A binder to this site on the bacterial regulatory protein ArsR faced a mixed chemical problem: it had to cover nonpolar side chains on helices and strands while accommodating the charged groups and exposed loop backbone between them. A series of nanobody (VHH) variants was compared on this surface, each made from the best design so far, called the template. All structures and binding outcomes described here were computed, and none was measured in an assay.

Target sequence: MLEALLGTKNRELTLQYLLVFNEGYAREIAKYFDVSLPSIQNQLQHFEANGLALSKMSGRTKVYFLNPRYAFLEELTALLVKARSYYKPELKEKFEMQRKRPRRVGKPL

Starting nanobody: QLQLVESGGGLVQAGGSMRLSCAASRNIEGYIVGWHRQAPGKQRELVAKIIRKEIIYADSVKGRFTISRDNTKNTVYLQMNSLKVEDTAVYYCAAAGADLGGSYWGQGTQVTVSS

The two are predicted to dock like this:
């Protein structure tokens, strides 16, 4: 939907993942969309280098989340929400699902 | 480090209303805050999220649920109206701040909607 602005579909999907699920690491995002790990790693590294995402180590895993201080975050959010309204049902459903079990209480992830 | 404590859950009849609260252990002004829920046998899903002035709702709750925050009380709210049996779930508060280096979750509060 936003390829003309963002350059690639994988960049759009990565941003949607972080927006909807709050956080993610490269391997889980790549597996979730059945795309290459390097492509997702490159997107996440690019977002962090340019202040769109932040990261934290959880054990040996680098976990990314959207930067609450990113200047255009609310405009980007509105755009991503609008884009999701045009997704085919199969893709739209991926953003309604998460793990069957809740995350552990009080721990960063 | 951030602690989030949900409260306000319980049993309610369909068509009823309920307000959930999420108390934060520190100032959360400027944080991304939200509510997620997980029903038995289902995956956890987004309910509502505040990113600065932008508010996101799941399609299933639009027009019935309202997320808000009170930065003076470090508290996030979820007002739930016109409740349906399908709204039965454990509701989790979440928050993320740049100065915390991560995303944090509460323990959850059970909401049960009976017909």
């Amino acid at each position: 939907m936003l390829e003309a602005l963002l350059g690639t579909k994988n960049r759009e999907l990565t941003l949607q993942y972080l927006l909807v699920f709050n956080e993610g690491y490269a391997r889980e995002i790549a597996k979730y969309f059945d795309v290459s790990l390097p492509s997702i790693q490159n997107q996440l590294q690019h977002f962090e280098a340019n202040g769109l995402a932040l990261s934290k180590m959880s054990g040996r895993t680098k976990v990314y989340f959207l930067n609450p201080r990113y200047a255009f975050l609310e405009e980007l959010t509105a755009l991503l929400v609008k884009a999701r309204s045009y997704y085919k049902p199969e893709l739209k459903e991926k953003f309604e699902m998460q793990r069957k079990r809740p995350r552990r209480v009080g721990k960063p992830l | 480090q951030l602690q989030l404590v949900e409260s306000g859950g319980g049993l309610v009849q369909a068509g009823g209303s309920m307000r959930l609260s999420c108390a934060a252990s520190r100032n959360i002004e400027g944080y991304i805050v939200g509510w997620h829920r997980q029903a038995p046998g289902k995956q956890r899903e987004l309910v509502a999220k505040i990113i600065r002035k932008e508010i996101i709702y799941a399609d299933s709750v639009k027009g019935r649920f309202t997320i808000s925050r009170d930065n003076t009380k470090n508290t996030v709210y979820l007002q739930m109206n016109s409740l349906k049996v399908e709204d039965t779930a454990v509701y989790y508060c979440a928050a993320a701040g740049a100065d915390l280096g991560g995303s944090y979750w509460g323990q959850g509060t059970q909401v049960t909607v009976s017909s």

Residues are numbered sequentially along each chain, not by an antibody convention.

## Variant 1: K49E+I51Q+E54H+A98E

With K49E+I51Q+E54H+A98E, predicted binding was much weaker. In the template, CDR2 residues Lys49, Ile51 and Glu54 had engaged the target around Asn22 and Thr77, while CDR3 Ala98 lay against target Arg69. The variant could not be placed reliably, and no single change could be blamed.

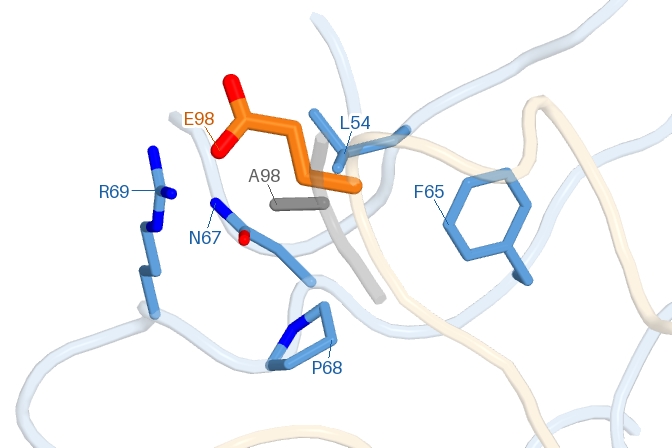
A98E is overlaid on the template's pose near target Phe65, Pro68 and Arg69, with the old side chain gray, the new one orange and target residues blue. These views use one predicted model apiece and draw its polar contacts as dashes; a bond that most other predictions lack is treated as absent in the text.

## Variant 2: K49V

The K49V variant was predicted to bind more weakly, and its pose was uncertain. Binder Lys49 had hydrogen-bonded to target Asn22 and the Leu19 backbone. A valine side chain cannot donate such bonds, which probably accounted for the loss.

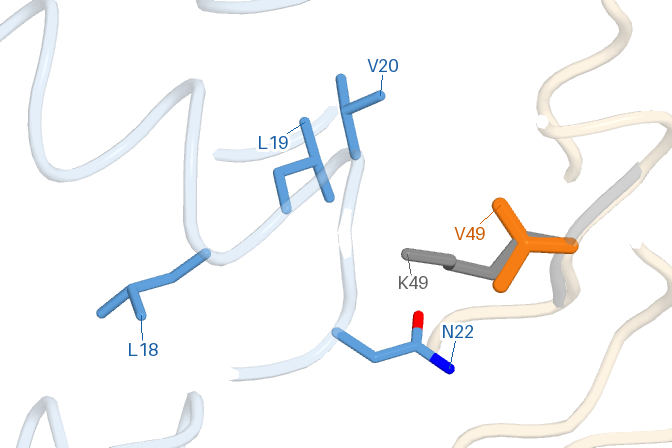
K49V is overlaid on the template's pose beside target Leu19, Val20 and Asn22.

## Variant 3: A96T

A96T made predicted binding much stronger and was carried forward. In CDR3, Ala96 had only grazed target Pro68, whereas Thr96 rested against target Phe65, suggesting that the branched side chain filled unused space. Elsewhere, binder His36 gained a hydrogen bond to the target's Val20 backbone, although binder Ser103 lost its bond to target Glu23.

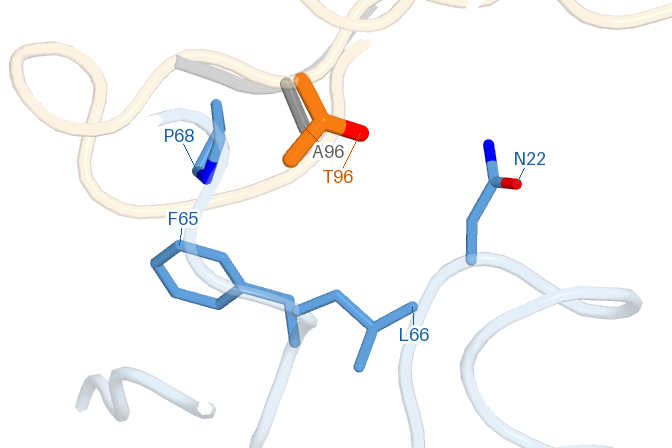
A96T is shown with target Asn22, Phe65 and Pro68.

## Variant 4: I32Y

I32Y was predicted to be deleterious. Like the CDR1 isoleucine it replaced, tyrosine touched target Pro68 and Leu73, and it added packing and a backbone hydrogen bond at target Leu66. These gains did not explain the outcome, though the ring may have been too bulky.

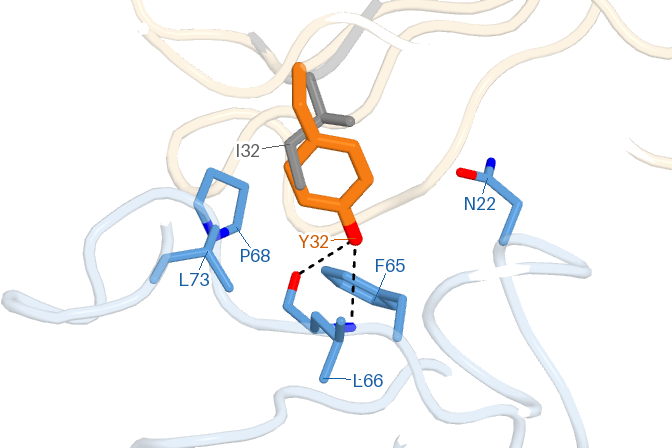
I32Y is shown with target Leu66, Pro68 and Leu73.

## Variant 5: G30A+K49T+G97A+G101L

The combination G30A+K49T+G97A+G101L was predicted to bind far more weakly. Binder Thr49 lost the lysine's hydrogen bonds, the new alanines remained as marginal as the glycines, and CDR3 Leu101 reached target Leu54. The pose shifted, and the salt bridge from binder Asp59 to target Lys92 disappeared. The result agreed with K49V, but replacing flexible glycines could also have contributed.

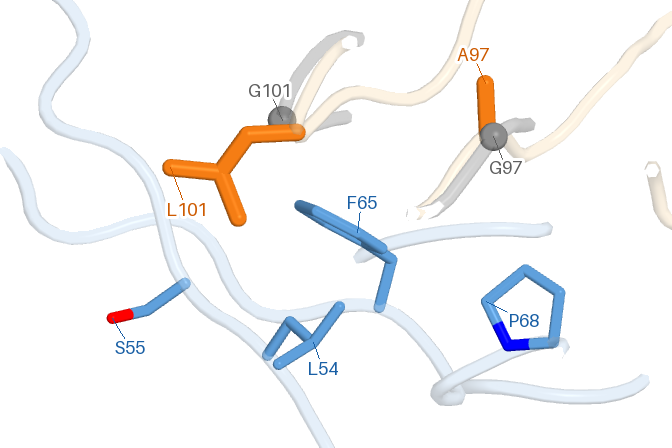
G101L and G97A are shown with target Leu54, Phe65 and Pro68.

## Variant 6: I51H

I51H greatly weakened predicted binding. In CDR2, Ile51 had nestled against target Leu73 and Thr77. Histidine kept the Leu73 contact and hydrogen-bonded to the target's Pro68 backbone but left Thr77, so a polar bond seemed a poor exchange for aliphatic packing.

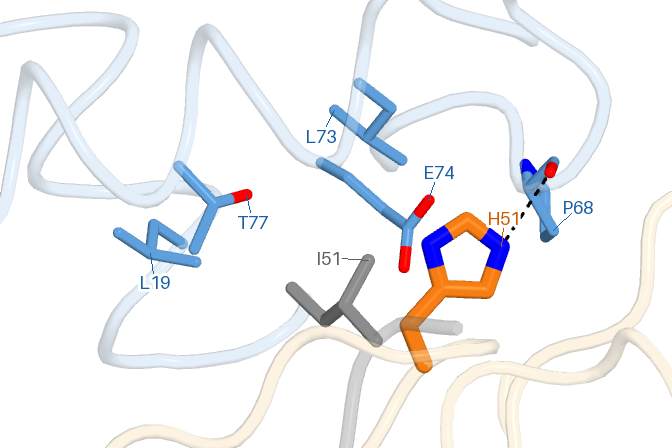
I51H is shown with target Pro68, Leu73 and Thr77.

## Variant 7: I51T

For I51T, predicted binding was far weaker, and no dependable pose emerged. Threonine retains isoleucine's branching but is smaller and more polar. Together with histidine, it suggested that target Leu73 and Thr77 needed a substantial nonpolar partner.

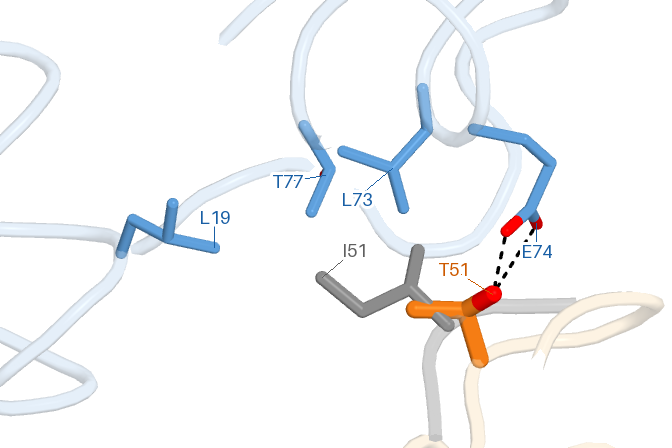
I51T is shown with target Leu19, Leu73 and Thr77.

## Variant 8: R52Y

The R52Y variant was predicted to bind more weakly. CDR2 Arg52 had hydrogen-bonded along the target backbone from Pro68 to Ala71 while leaning on target Glu74. Tyrosine kept the Glu74 contact but bonded only to Pro68, its neutral hydroxyl apparently a limited substitute for the charged guanidinium.

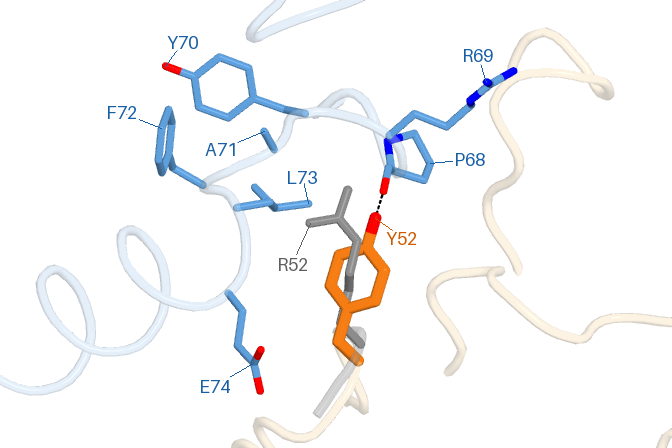
R52Y is shown with the target segment from Pro68 to Glu74.

## Variant 9: D99W

D99W was predicted to be strongly deleterious. CDR3 Asp99 had made no persistent target contact, while tryptophan lay against target Arg69. However, the pose moved and binder Glu45 lost contact with target Met97, suggesting that the indole was accommodated at the expense of the wider interface.

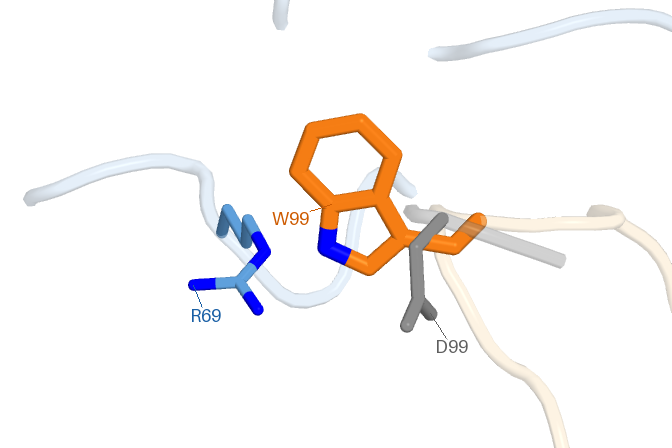
D99W is shown with target Arg69.

## Variant 10: G97I

After G97I, predicted binding was much weaker. CDR3 Gly97 had just brushed target Phe65 and Pro68, and the isoleucine variant had no reliable placement. A large branched side chain may have crowded this spot or distorted the loop.

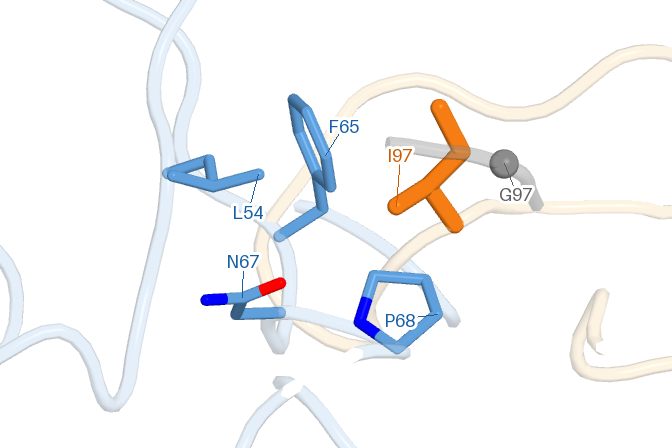
G97I is overlaid on the template's pose near target Leu54, Phe65 and Pro68.

## Variant 11: E54S

The E54S variant was predicted to bind more tightly and became the template. CDR2 Glu54 had lain against target Glu74, Thr77 and Ala78. Serine contacted only Glu74, but hydrogen-bonded to it through both side chain and backbone, plausibly replacing repulsion between acids with a close polar fit. In the framework, Gly41 gained a backbone bond to target Lys100, and Gln43 bonded to target Tyr32 and the Lys94 backbone.

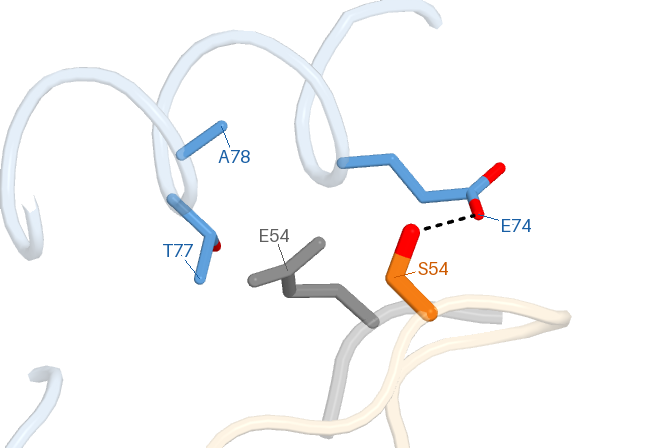
E54S is shown with target Glu74, Thr77 and Ala78.

## Variant 12: I32V

I32V was predicted to be neutral, and the template kept isoleucine. Valine preserved the contact with target Pro68, so the extra carbon of isoleucine appeared to matter little.

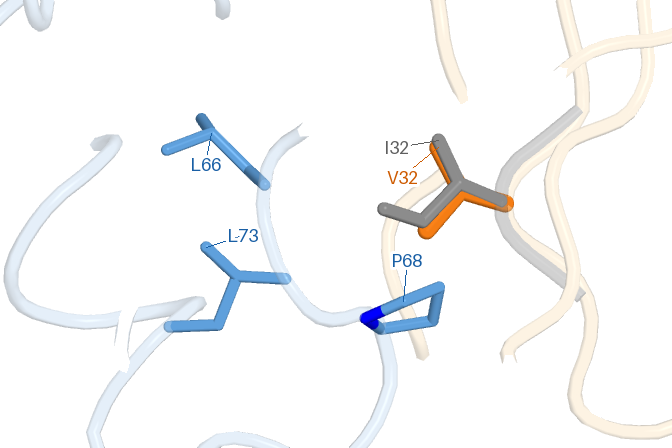
I32V is shown with target Leu66, Pro68 and Leu73.

## Variant 13: S54V+I56N+T96H+G102F

Together, S54V+I56N+T96H+G102F made predicted binding far weaker. In the template, Ser54 had bonded to target Glu74, Ile56 had covered target Thr77 and Val81, and Thr96 had met target Phe65, which binder Gly102 skimmed. Without a trustworthy pose or separate variants, the effects could not be untangled.

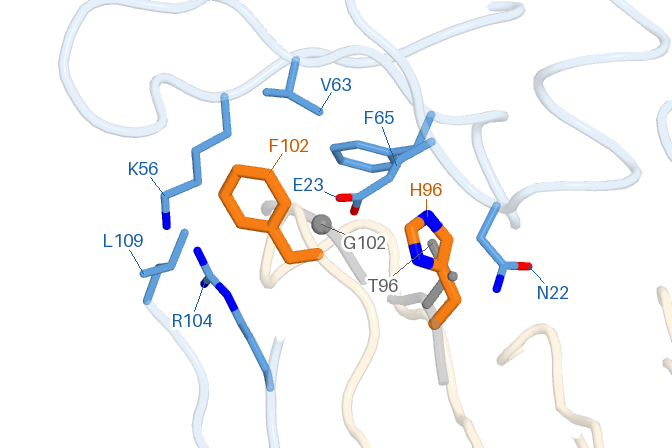
G102F and T96H are shown with target Asn22, Glu23, Lys56 and Phe65.

## Variant 14: R52I

R52I weakened predicted binding. Isoleucine still touched target Glu74 but lost arginine's hydrogen bonds to the neighboring target loop. As with tyrosine, retaining the packing seemed insufficient.

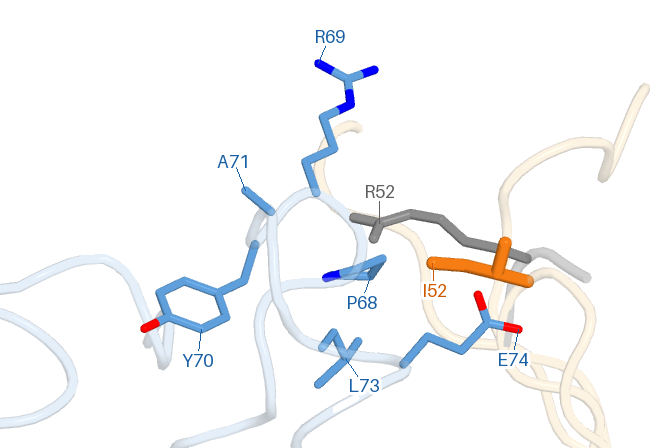
R52I is shown with target Pro68 to Ala71 and Glu74.

## Variant 15: I32N

The I32N variant was predicted to bind more weakly. Asparagine remained against target Pro68, but a polar amide probably suited that ring less well than isoleucine or valine. The binder framework also lost hydrogen bonds to the target backbone at Lys94, Glu96 and Lys100.

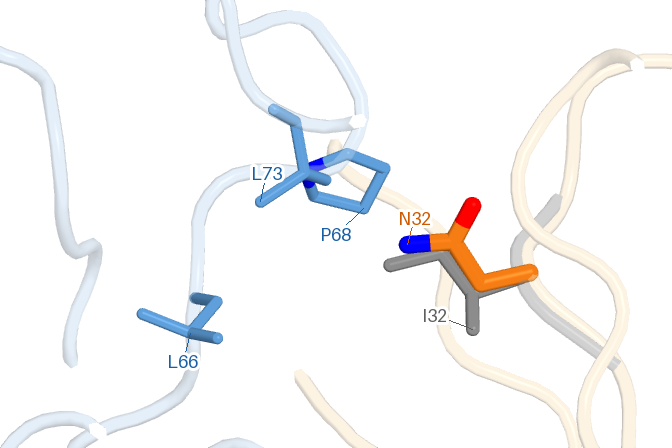
I32N is shown with target Leu66, Pro68 and Leu73.

## Variant 16: V33L+R52K+G97S+A98Y

V33L+R52K+G97S+A98Y was predicted to be beneficial, and all four changes entered the template. Where binder Ala98 had touched only target Arg69, Tyr98 also spread across target Leu54, Asn67 and Pro68. Binder Lys52 kept the positive charge and the contact with target Glu74, but of arginine's backbone partners it retained only target Tyr70. Binder Leu33, like valine, made no lasting contact, and Ser97 touched as lightly as glycine. The broader aromatic packing offered a plausible explanation, but no change was tested alone.

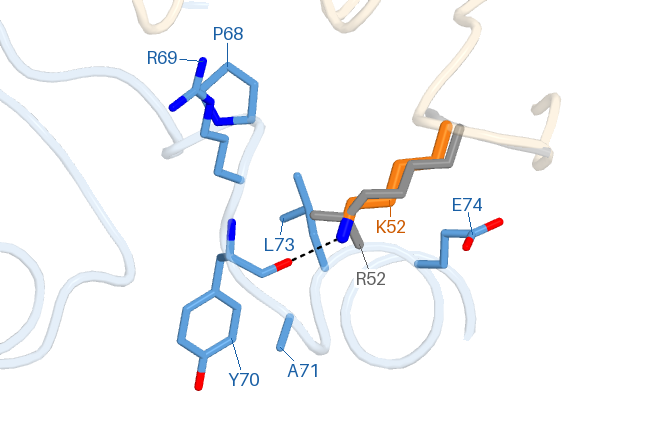
R52K is shown with target Pro68, Tyr70 and Glu74.

## Variant 17: S54K

With S54K, predicted binding was much weaker. Lysine kept the backbone hydrogen bond to target Glu74 and reached target Ala78, but the serine's side-chain bond vanished, as did some framework packing against target Met97 and Arg99. A short, well-placed donor appeared to matter more here than an opposite charge.

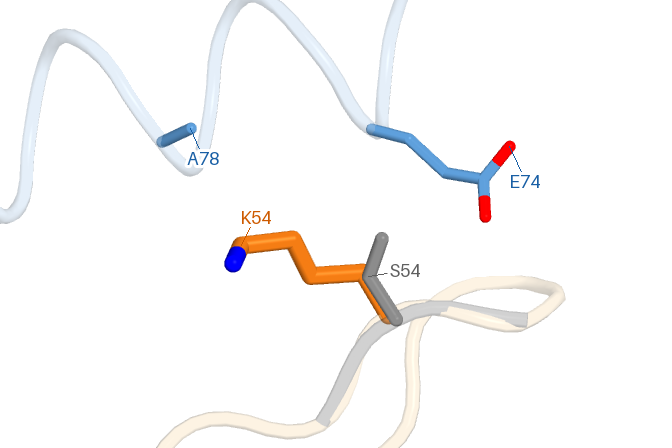
S54K is shown with target Glu74 and Ala78.

## Variant 18: K52T

K52T was predicted to be deleterious. Threonine stayed against target Glu74 but lost the bond to the target's Tyr70 backbone, presumably being too short to reach it.

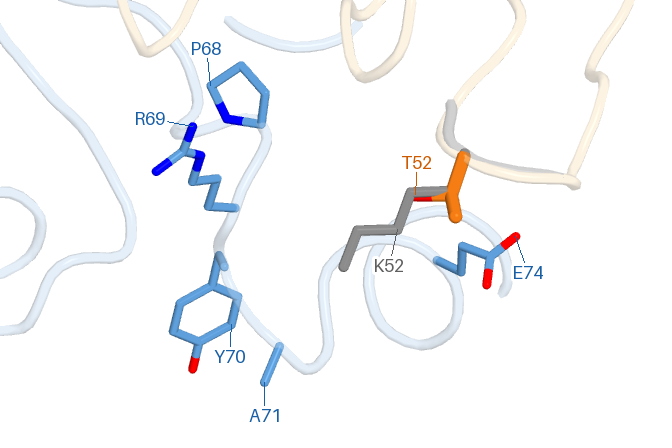
K52T is shown with target Pro68, Tyr70 and Glu74.

## The preferred design and its interface

The best design was variant 16, which carried V33L+R52K+E54S+A96T+G97S+A98Y and was predicted to bind far more tightly than the starting nanobody.

Final sequence: QLQLVESGGGLVQAGGSMRLSCAASRNIEGYILGWHRQAPGKQRELVAKIIKKSIIYADSVKGRFTISRDNTKNTVYLQMNSLKVEDTAVYYCAATSYDLGGSYWGQGTQVTVSS

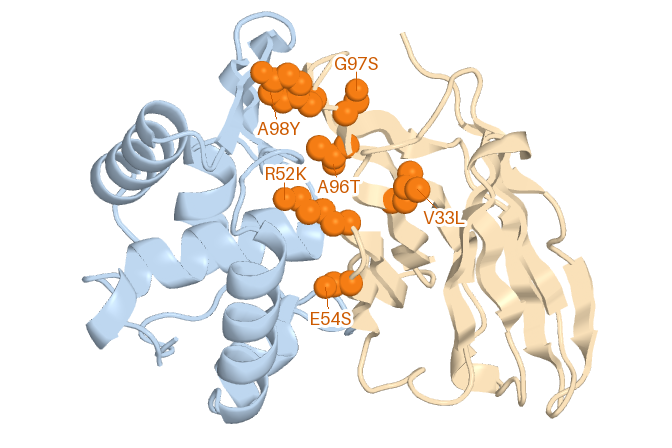
The whole final complex is shown with the target pale blue, the binder pale orange and the side chains that differ from the start as orange spheres.

In the binder's CDR2, the predictions favored lysine at 49 for target Leu19 and Asn22, isoleucine at 51 for target Leu73 and Thr77, a long cationic donor at 52 for the target backbone around Tyr70, and serine at 54 for target Glu74. In CDR1 they favored isoleucine or valine at 32, against target Pro68. In CDR3 they favored threonine at 96 beside target Phe65 and, with support only from a combined variant, tyrosine at 98 next to a small residue at 97. Binder Ile56, the Asp59 salt bridge and the framework around Gln43 also carried the modelled interface, although none was varied alone.

The predictions disfavored replacing binder Lys49, placing polar or aromatic residues at 32 or 51, removing the charge at 52, putting long charged side chains at 54, and adding bulk like isoleucine at 97 or tryptophan at 99. Overall, they favored aliphatic groups on the target's nonpolar patches and donors of suitable length at its polar edges.